# Reading a minibinder interface on an XRE family regulator

The target is an XRE family transcriptional regulator from Termititenax aidoneus, possibly just one domain of it. The binding site is mostly helical, with some loop residues, and mixes basic, polar and hydrophobic side chains.

Target sequence: MARAEEHYSPDWQVIKAVGQKIKAARLKKKLSIYKLSIYSGLNYVSISRIENGHKNLTVSTLYDLAKGLKVRAAELLV

Starting minibinder, 84 residues: SLEAQLSPAQKAIVKEVRAFVEKAIAEGKPLDEDLVKELGDEAHDLVYNGGQESSLLFQVIKNYFLEVFSKSPKARKVVNKIFQ

Here is the predicted structure of the unmutated complex.
């Protein structure tokens, strides 16, 4: 089942806000998405979609981004 | 053509992408992999800010970047990474 037996609908406002924090942190470090993709091990398209709020992310992915940005994961949360 | 299949809103985005690429060329910026990284980030921002994300739209933009950067193998490799 694409969703669990219980109703689940991601809070896309929160997802977008987290993405905006990731983008802001990246720009503060003066990194292109391309460079972050190398440092985090995530592909460029995934990072672009995450930053723009078009893709939900796992906790594991959030920590990969935090490592690539050299920030604490808590700094990317809202 | 693939561009002919785009919606009017998506065609407007392609027109804006062409405009800022043409501006970079007019300013004399070298057509290298670093320019691809800069303009690629701008193209992604434009698509998402316009609410028009689709695989077709990104393929049209990719094809345009591949034509513009056709003389640089390093730039083409970056185009392939940033546009799928």
């Amino acid at each position: 089942m694409a969703r669990a037996e219980e109703h689940y609908s991601p809070d896309w406002q929160v997802i977008k806000a987290v993405g905006q924090k990731i983008k802001a942190a990246r720009l503060k470090k003066k990194l292109s998405i391309y460079k972050l993709s190398i440092y985090s091990g995530l592909n460029y398209v995934s990072i672009s979609r995450i930053e723009n709020g078009h893709k939900n992310l796992t906790v594991s992915t959030l920590y990969d981004l935090a490592k690539g940005l050299k920030v604490r994961a808590a700094e990317l949360l809202v | 053509s693939l561009e002919a299949q785009l919606s009017p809103a998506q065609k407007a985005i392609v027109k804006e992408v062409r405009a800022f690429v043409e501006k970079a060329i007019a300013e004399g910026k070298p057509l290298d992999e670093d320019l691809v990284k800069e303009l690629g980030d701008e193209a992604h921002d434009l698509v998402y800010n316009g609410g028009q994300e689709s695989s077709l739209l990104f393929q049209v933009i990719k094809n345009y970047f591949l034509e513009v950067f056709s003389k640089s193998p390093k730039a083409r490799k970056v185009v392939n990474k940033i546009f799928q």

All structures and binding outcomes here are computed, and none has been measured. Mutations always refer to the binder. Each variant is built from and compared with the current lead, initially the starting design.

## I82T

Q: Binder I82, in helix 4, rests against target Y44. What is I82T predicted to do to binding?

A: It greatly impairs predicted binding and is dropped. No reliable pose emerges. Threonine is smaller and more polar, so it probably covers the aromatic ring poorly.

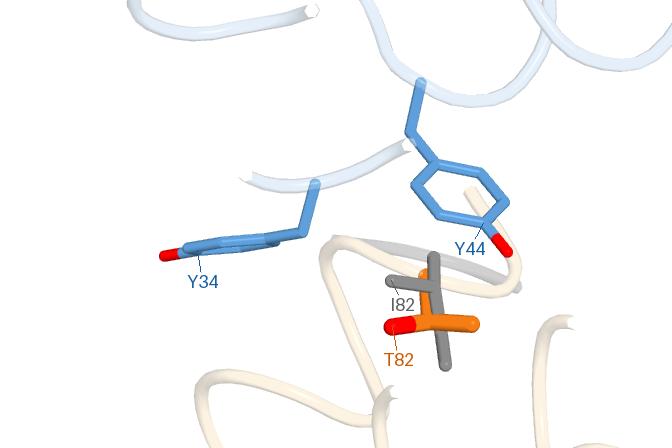
I82T overlaid on the lead's pose near target Y34 and Y44, with the old side chain gray, the new one orange and target residues blue. Dashes in these pictures mark polar contacts in a single prediction; the text goes by what most predictions agree on, which may be fewer bonds.

## D45M/I82M

Q: Binder D45, in helix 2, forms a salt bridge with target K23, while I82 contacts target Y44. Does the model favour or disfavour D45M/I82M?

A: It strongly disfavours the pair, leaving the lead unchanged. The complex cannot be placed confidently. Losing the charge or exchanging a branched side chain for a flexible one could each be responsible.

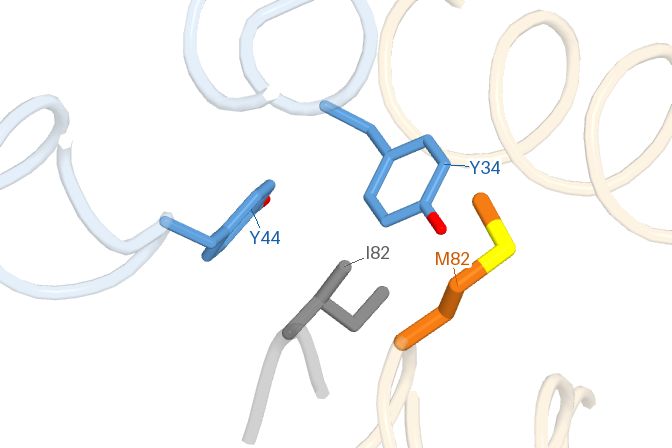
I82M beside target Y34 and Y44.

## I82F

Q: With I82F replacing the isoleucine against target Y44, is the binder expected to keep, gain or lose binding?

A: It is expected to lose a great deal, so I82 stays. There is no dependable pose. Phenylalanine is hydrophobic too, which suggests that size and shape also matter here.

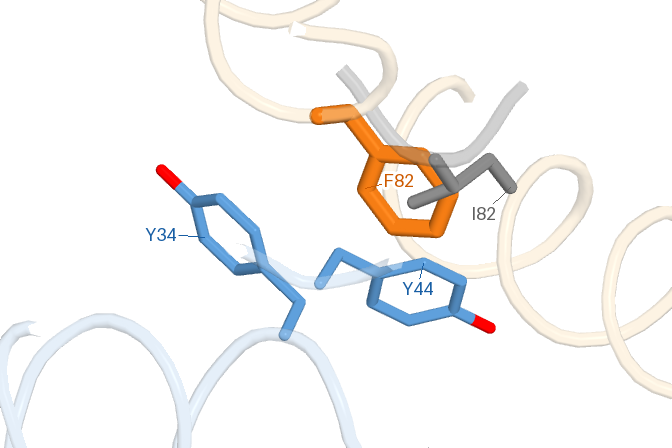
I82F with target Y34 and Y44.

## Q84R

Q: Binder Q84, in the terminal loop, only grazes target V45. In what direction, if any, would Q84R move predicted binding?

A: Downward, and the variant is set aside. Its pose is uncertain, and so faint an original contact does not explain the loss. Added positive charge may be unwelcome near a basic site.

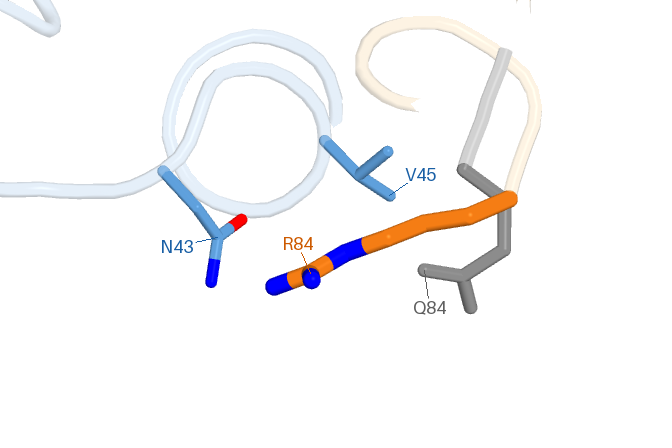
Q84R near target N43 and V45.

## D41S/E53L

Q: Binder D41, in helix 2, pairs with the charge of target R26, touches target I33, and hydrogen-bonds to target Y44 and the I33 backbone. Binder loop residue E53 brushes target H54. How does D41S/E53L affect the modelled bound state?

A: It is greatly destabilised, with no trustworthy pose, and the lead stands. Short, neutral serine probably cannot sustain the aspartate's network, although E53L may contribute.

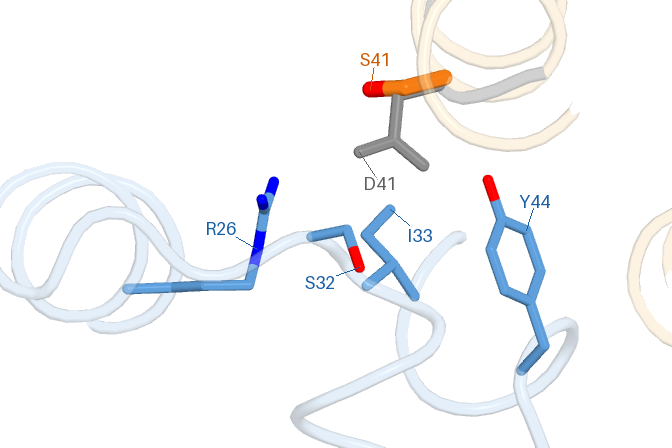
D41S superposed on the lead's pose, with target R26, S32, I33 and Y44.

## D45W/Y48W

Q: In binder helix 2, D45 bridges to target K23 and Y48 lies against target N52 and H54. Does D45W/Y48W compromise predicted binding?

A: Yes, severely, and neither mutation is kept. The model finds no convincing arrangement. The bulky tryptophans may crowd the interface while also costing the salt bridge.

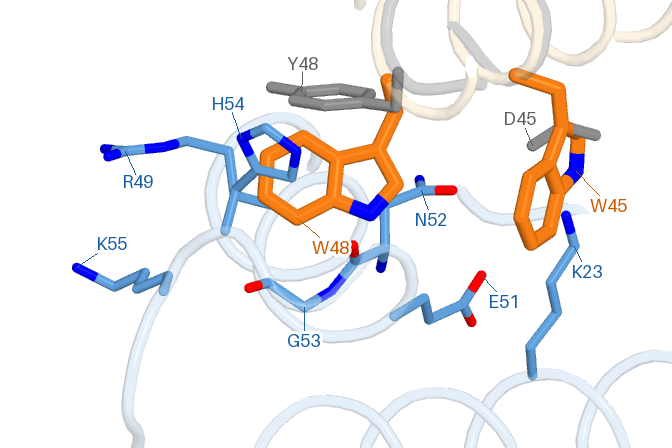
Y48W and D45W overlaid on the lead's pose, with target residues including K23, R49, N52 and H54.

## K37R/H44F

Q: Binder K37, in helix 2, leans on target Y34. Binder H44, in the same helix, touches target Y44 and hydrogen-bonds to target S48. What does K37R/H44F do to predicted binding?

A: It impairs it badly and is discarded. No pose is well supported. Arginine retains the positive charge, while phenylalanine changes the ring and removes its polar atoms, but their effects cannot be separated.

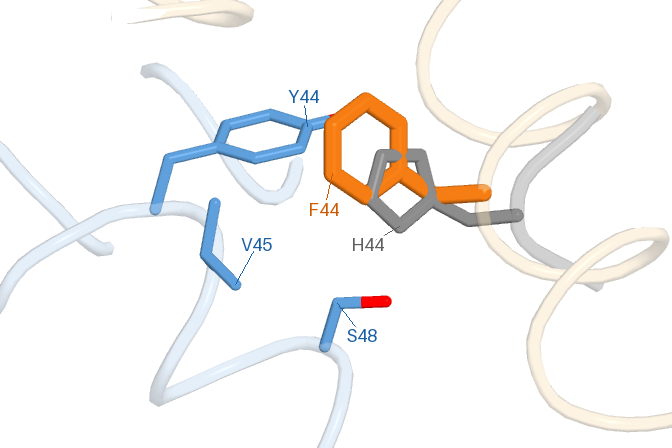
H44F beside target Y44, V45 and S48.

## G40Y

Q: Binder G40, in helix 2, makes only slight contact with target Y44. Does G40Y favour or disfavour modelled binding?

A: It heavily disfavours it, so the lead remains. The binder's placement becomes uncertain. There may be too little room here for an aromatic ring.

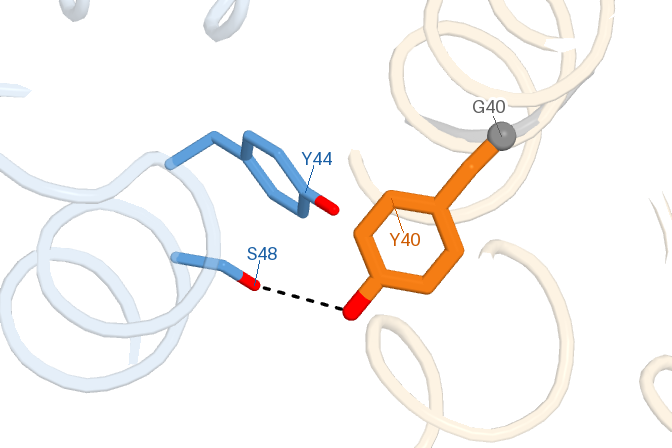
G40Y near target Y44 and S48.

## I82A

Q: I82A shortens the binder side chain that meets target Y44. Is this variant expected to keep, gain or lose binding?

A: A large loss is expected, and it is not retained. Again no reliable pose forms. With threonine, phenylalanine and alanine each faring poorly alone, the position seems to need isoleucine's particular combination of shape and hydrophobicity.

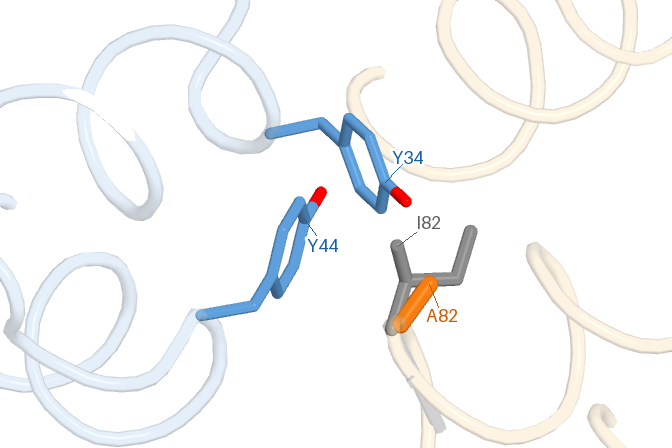
I82A laid over the lead's pose, with target Y34 and Y44.

## K37E

Q: Binder K37 sits against target Y34. Which way, if either, would K37E move predicted binding?

A: Sharply upward, and this variant becomes the current lead. E37 keeps the Y34 contact while adding a hydrogen bond to target S32 and a salt bridge to target K35. The charge reversal probably turns repulsion from K35 into attraction.

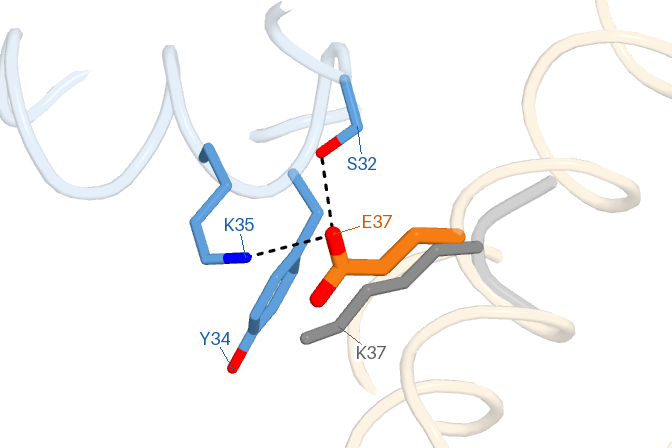
K37E with target S32, Y34 and K35.

## Y48F

Q: Binder Y48 contacts target N52 and H54. How would you characterise the impact of Y48F on the modelled bound state?

A: It is essentially unaltered, so the K37E design remains the lead. F48 touches target S48 and R49 as well as N52 and H54. The hydroxyl seems dispensable, but the broader contact brings no clear benefit in this background.

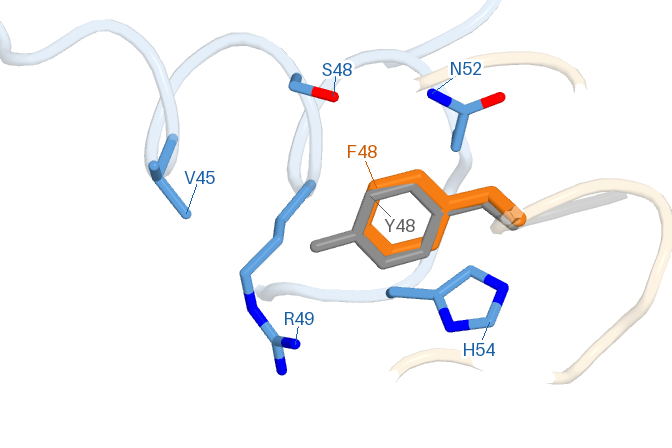
Y48F among target V45, S48, R49, N52 and H54.

## D34L/Y48E

Q: Binder D34, in helix 2, skims target K35, while Y48 rests on target N52 and H54. Does D34L/Y48E compromise predicted binding?

A: Yes, and the pair is dropped. L34 still hardly reaches K35, and E48 touches target R49 and N52 and hydrogen-bonds to H54. Binder E37 and I82 gain packing with target K35 and Y34 respectively, but binder H44 loses its hydrogen bond to target S48. Removing the aromatic ring, or the acid near K35, may outweigh the gains.

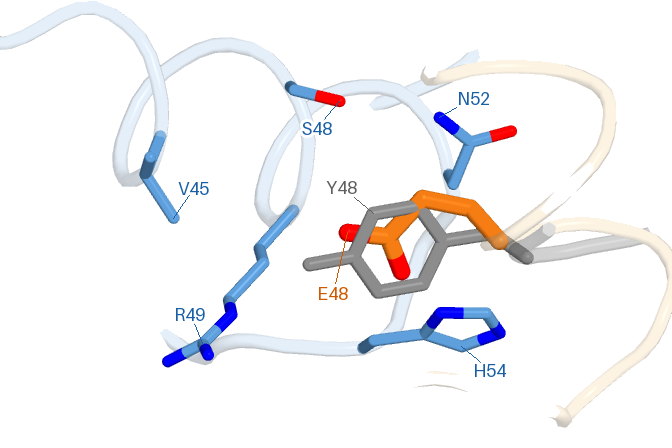
Y48E with target V45, S48, R49, N52 and H54.

## G40N/N49Q

Q: In the current lead, the backbone of binder G40 hydrogen-bonds to target Y44, and binder N49 just reaches target N52. What does G40N/N49Q do to predicted binding?

A: It enhances it, and both mutations join K37E in the new lead. N40 keeps the backbone bond, and Q49 lightly touches target K23 and N52. Binder D34 gains a salt bridge to target K35, and binder Y48 gains contact with target S48 and a backbone hydrogen bond to target H54. Binder H44 loses its bond to S48.

The benefit may come from a small shift in how the binder sits, and neither mutation can be credited alone. Position 40 apparently tolerates a modest side chain, despite the tyrosine result.

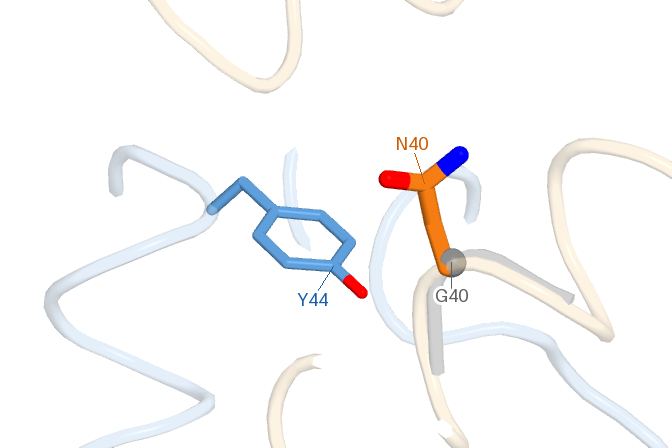
G40N beside target Y44.

## Y48F revisited

Q: Binder Y48 now lies across target S48, R49, N52 and H54, with a backbone hydrogen bond to H54. Does Y48F favour or disfavour modelled binding here?

A: It favours it and is carried into the lead. F48 preserves those contacts and reaches target V45, as does binder F58 from helix 3, although the salt bridge from binder D34 to target K35 disappears. A hydrophobic cluster around V45 may explain the gain. The same mutation was neutral earlier, so its value seems to depend on the background.

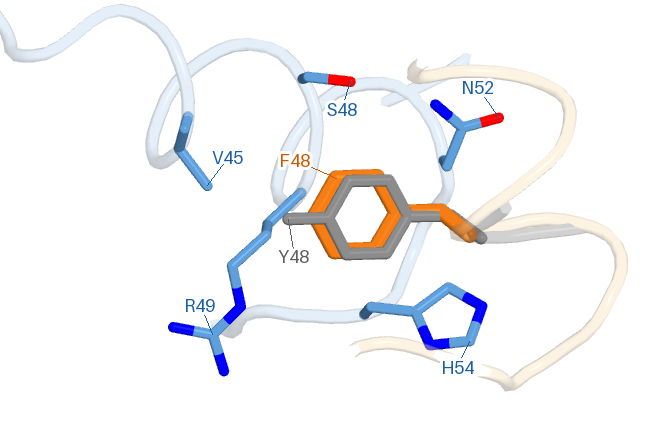
Y48F in the updated lead, with target V45, S48, R49, N52 and H54.

## H44Y

Q: Binder H44 now contacts only target Y44. Is H44Y expected to keep, gain or lose binding?

A: It is expected to lose heavily, so histidine stays. The new tyrosine touches target Y44, V45 and S48, but binder F48 and F58 both lose V45. The larger ring probably displaces them, so its own extra contacts come at a cost.

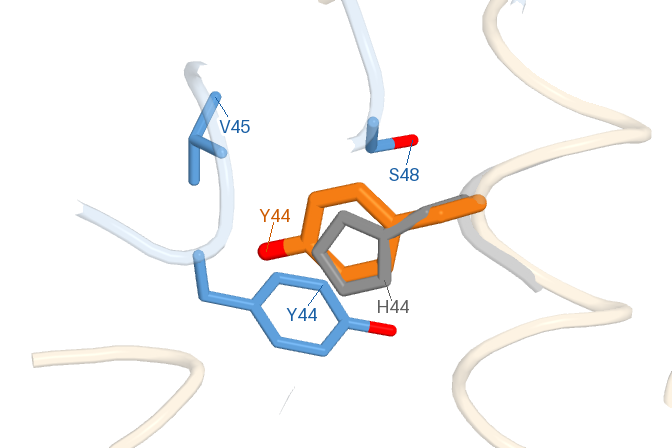
H44Y against target Y44, V45 and S48.

## F48T/E53W

Q: Binder F48 spans target V45, S48, R49, N52 and H54, and binder E53 now forms a salt bridge with R49. In what direction, if any, would F48T/E53W move predicted binding?

A: Far downward, and the lead is unchanged. T48 retains only N52 and H54, including the backbone bond to H54. W53 lies against V45 and R49, while binder F58 loses V45. Tryptophan apparently cannot compensate for the lost ring and salt bridge together.

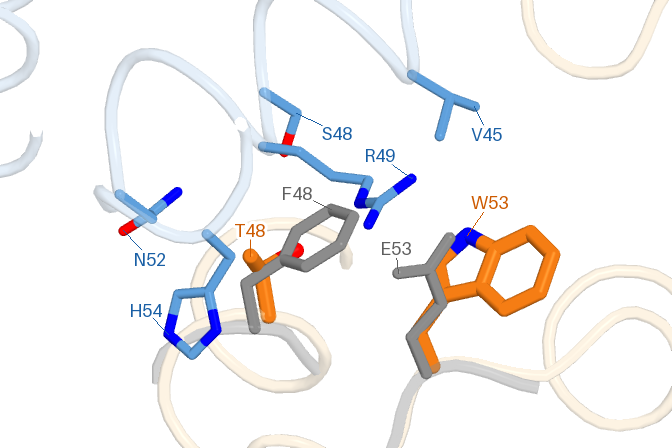
F48T and E53W with target V45, S48, R49, N52 and H54.

## The final design

The best design overall is K37E/G40N/Y48F/N49Q. Its predicted binding is far better than that of the starting design, and its interface is modelled with confidence.

Final sequence: SLEAQLSPAQKAIVKEVRAFVEKAIAEGKPLDEDLVEELNDEAHDLVFQGGQESSLLFQVIKNYFLEVFSKSPKARKVVNKIFQ

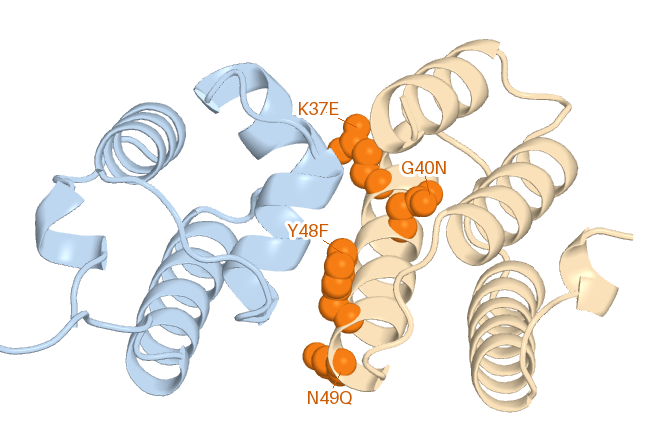
The final complex, with the target pale blue, the binder pale orange and side chains that differ from the start shown as orange spheres.

## What this target wants from a binder

The predictions favour acids facing the target's basic residues. Binder E37 pairs with target K35, D41 with R26, D45 with K23 and E53 with R49. Position 37 has the clearest support, since the other three were changed only alongside another mutation. D41 also supplies hydrogen bonds to target I33 and Y44.

They also favour closely fitted packing. Binder F48 covers the target surface from V45 to H54, with F58 joining it at V45. Binder I82 and H44 meet target Y44, while V78 and K81 rest on target Y34. Binder N40 and Q49 are favoured as a pair.

The predictions argue against positive charge at binder positions 37 and 84, tyrosine at 40 or 44, and smaller or aromatic replacements for I82. Variants that remove the acids at 41, 45 or 53, or the ring at 48, also fare poorly, though none isolates the cause. Additional contacts are not enough by themselves: a side chain is favoured when it suits its patch of the target and leaves its neighbours room to pack.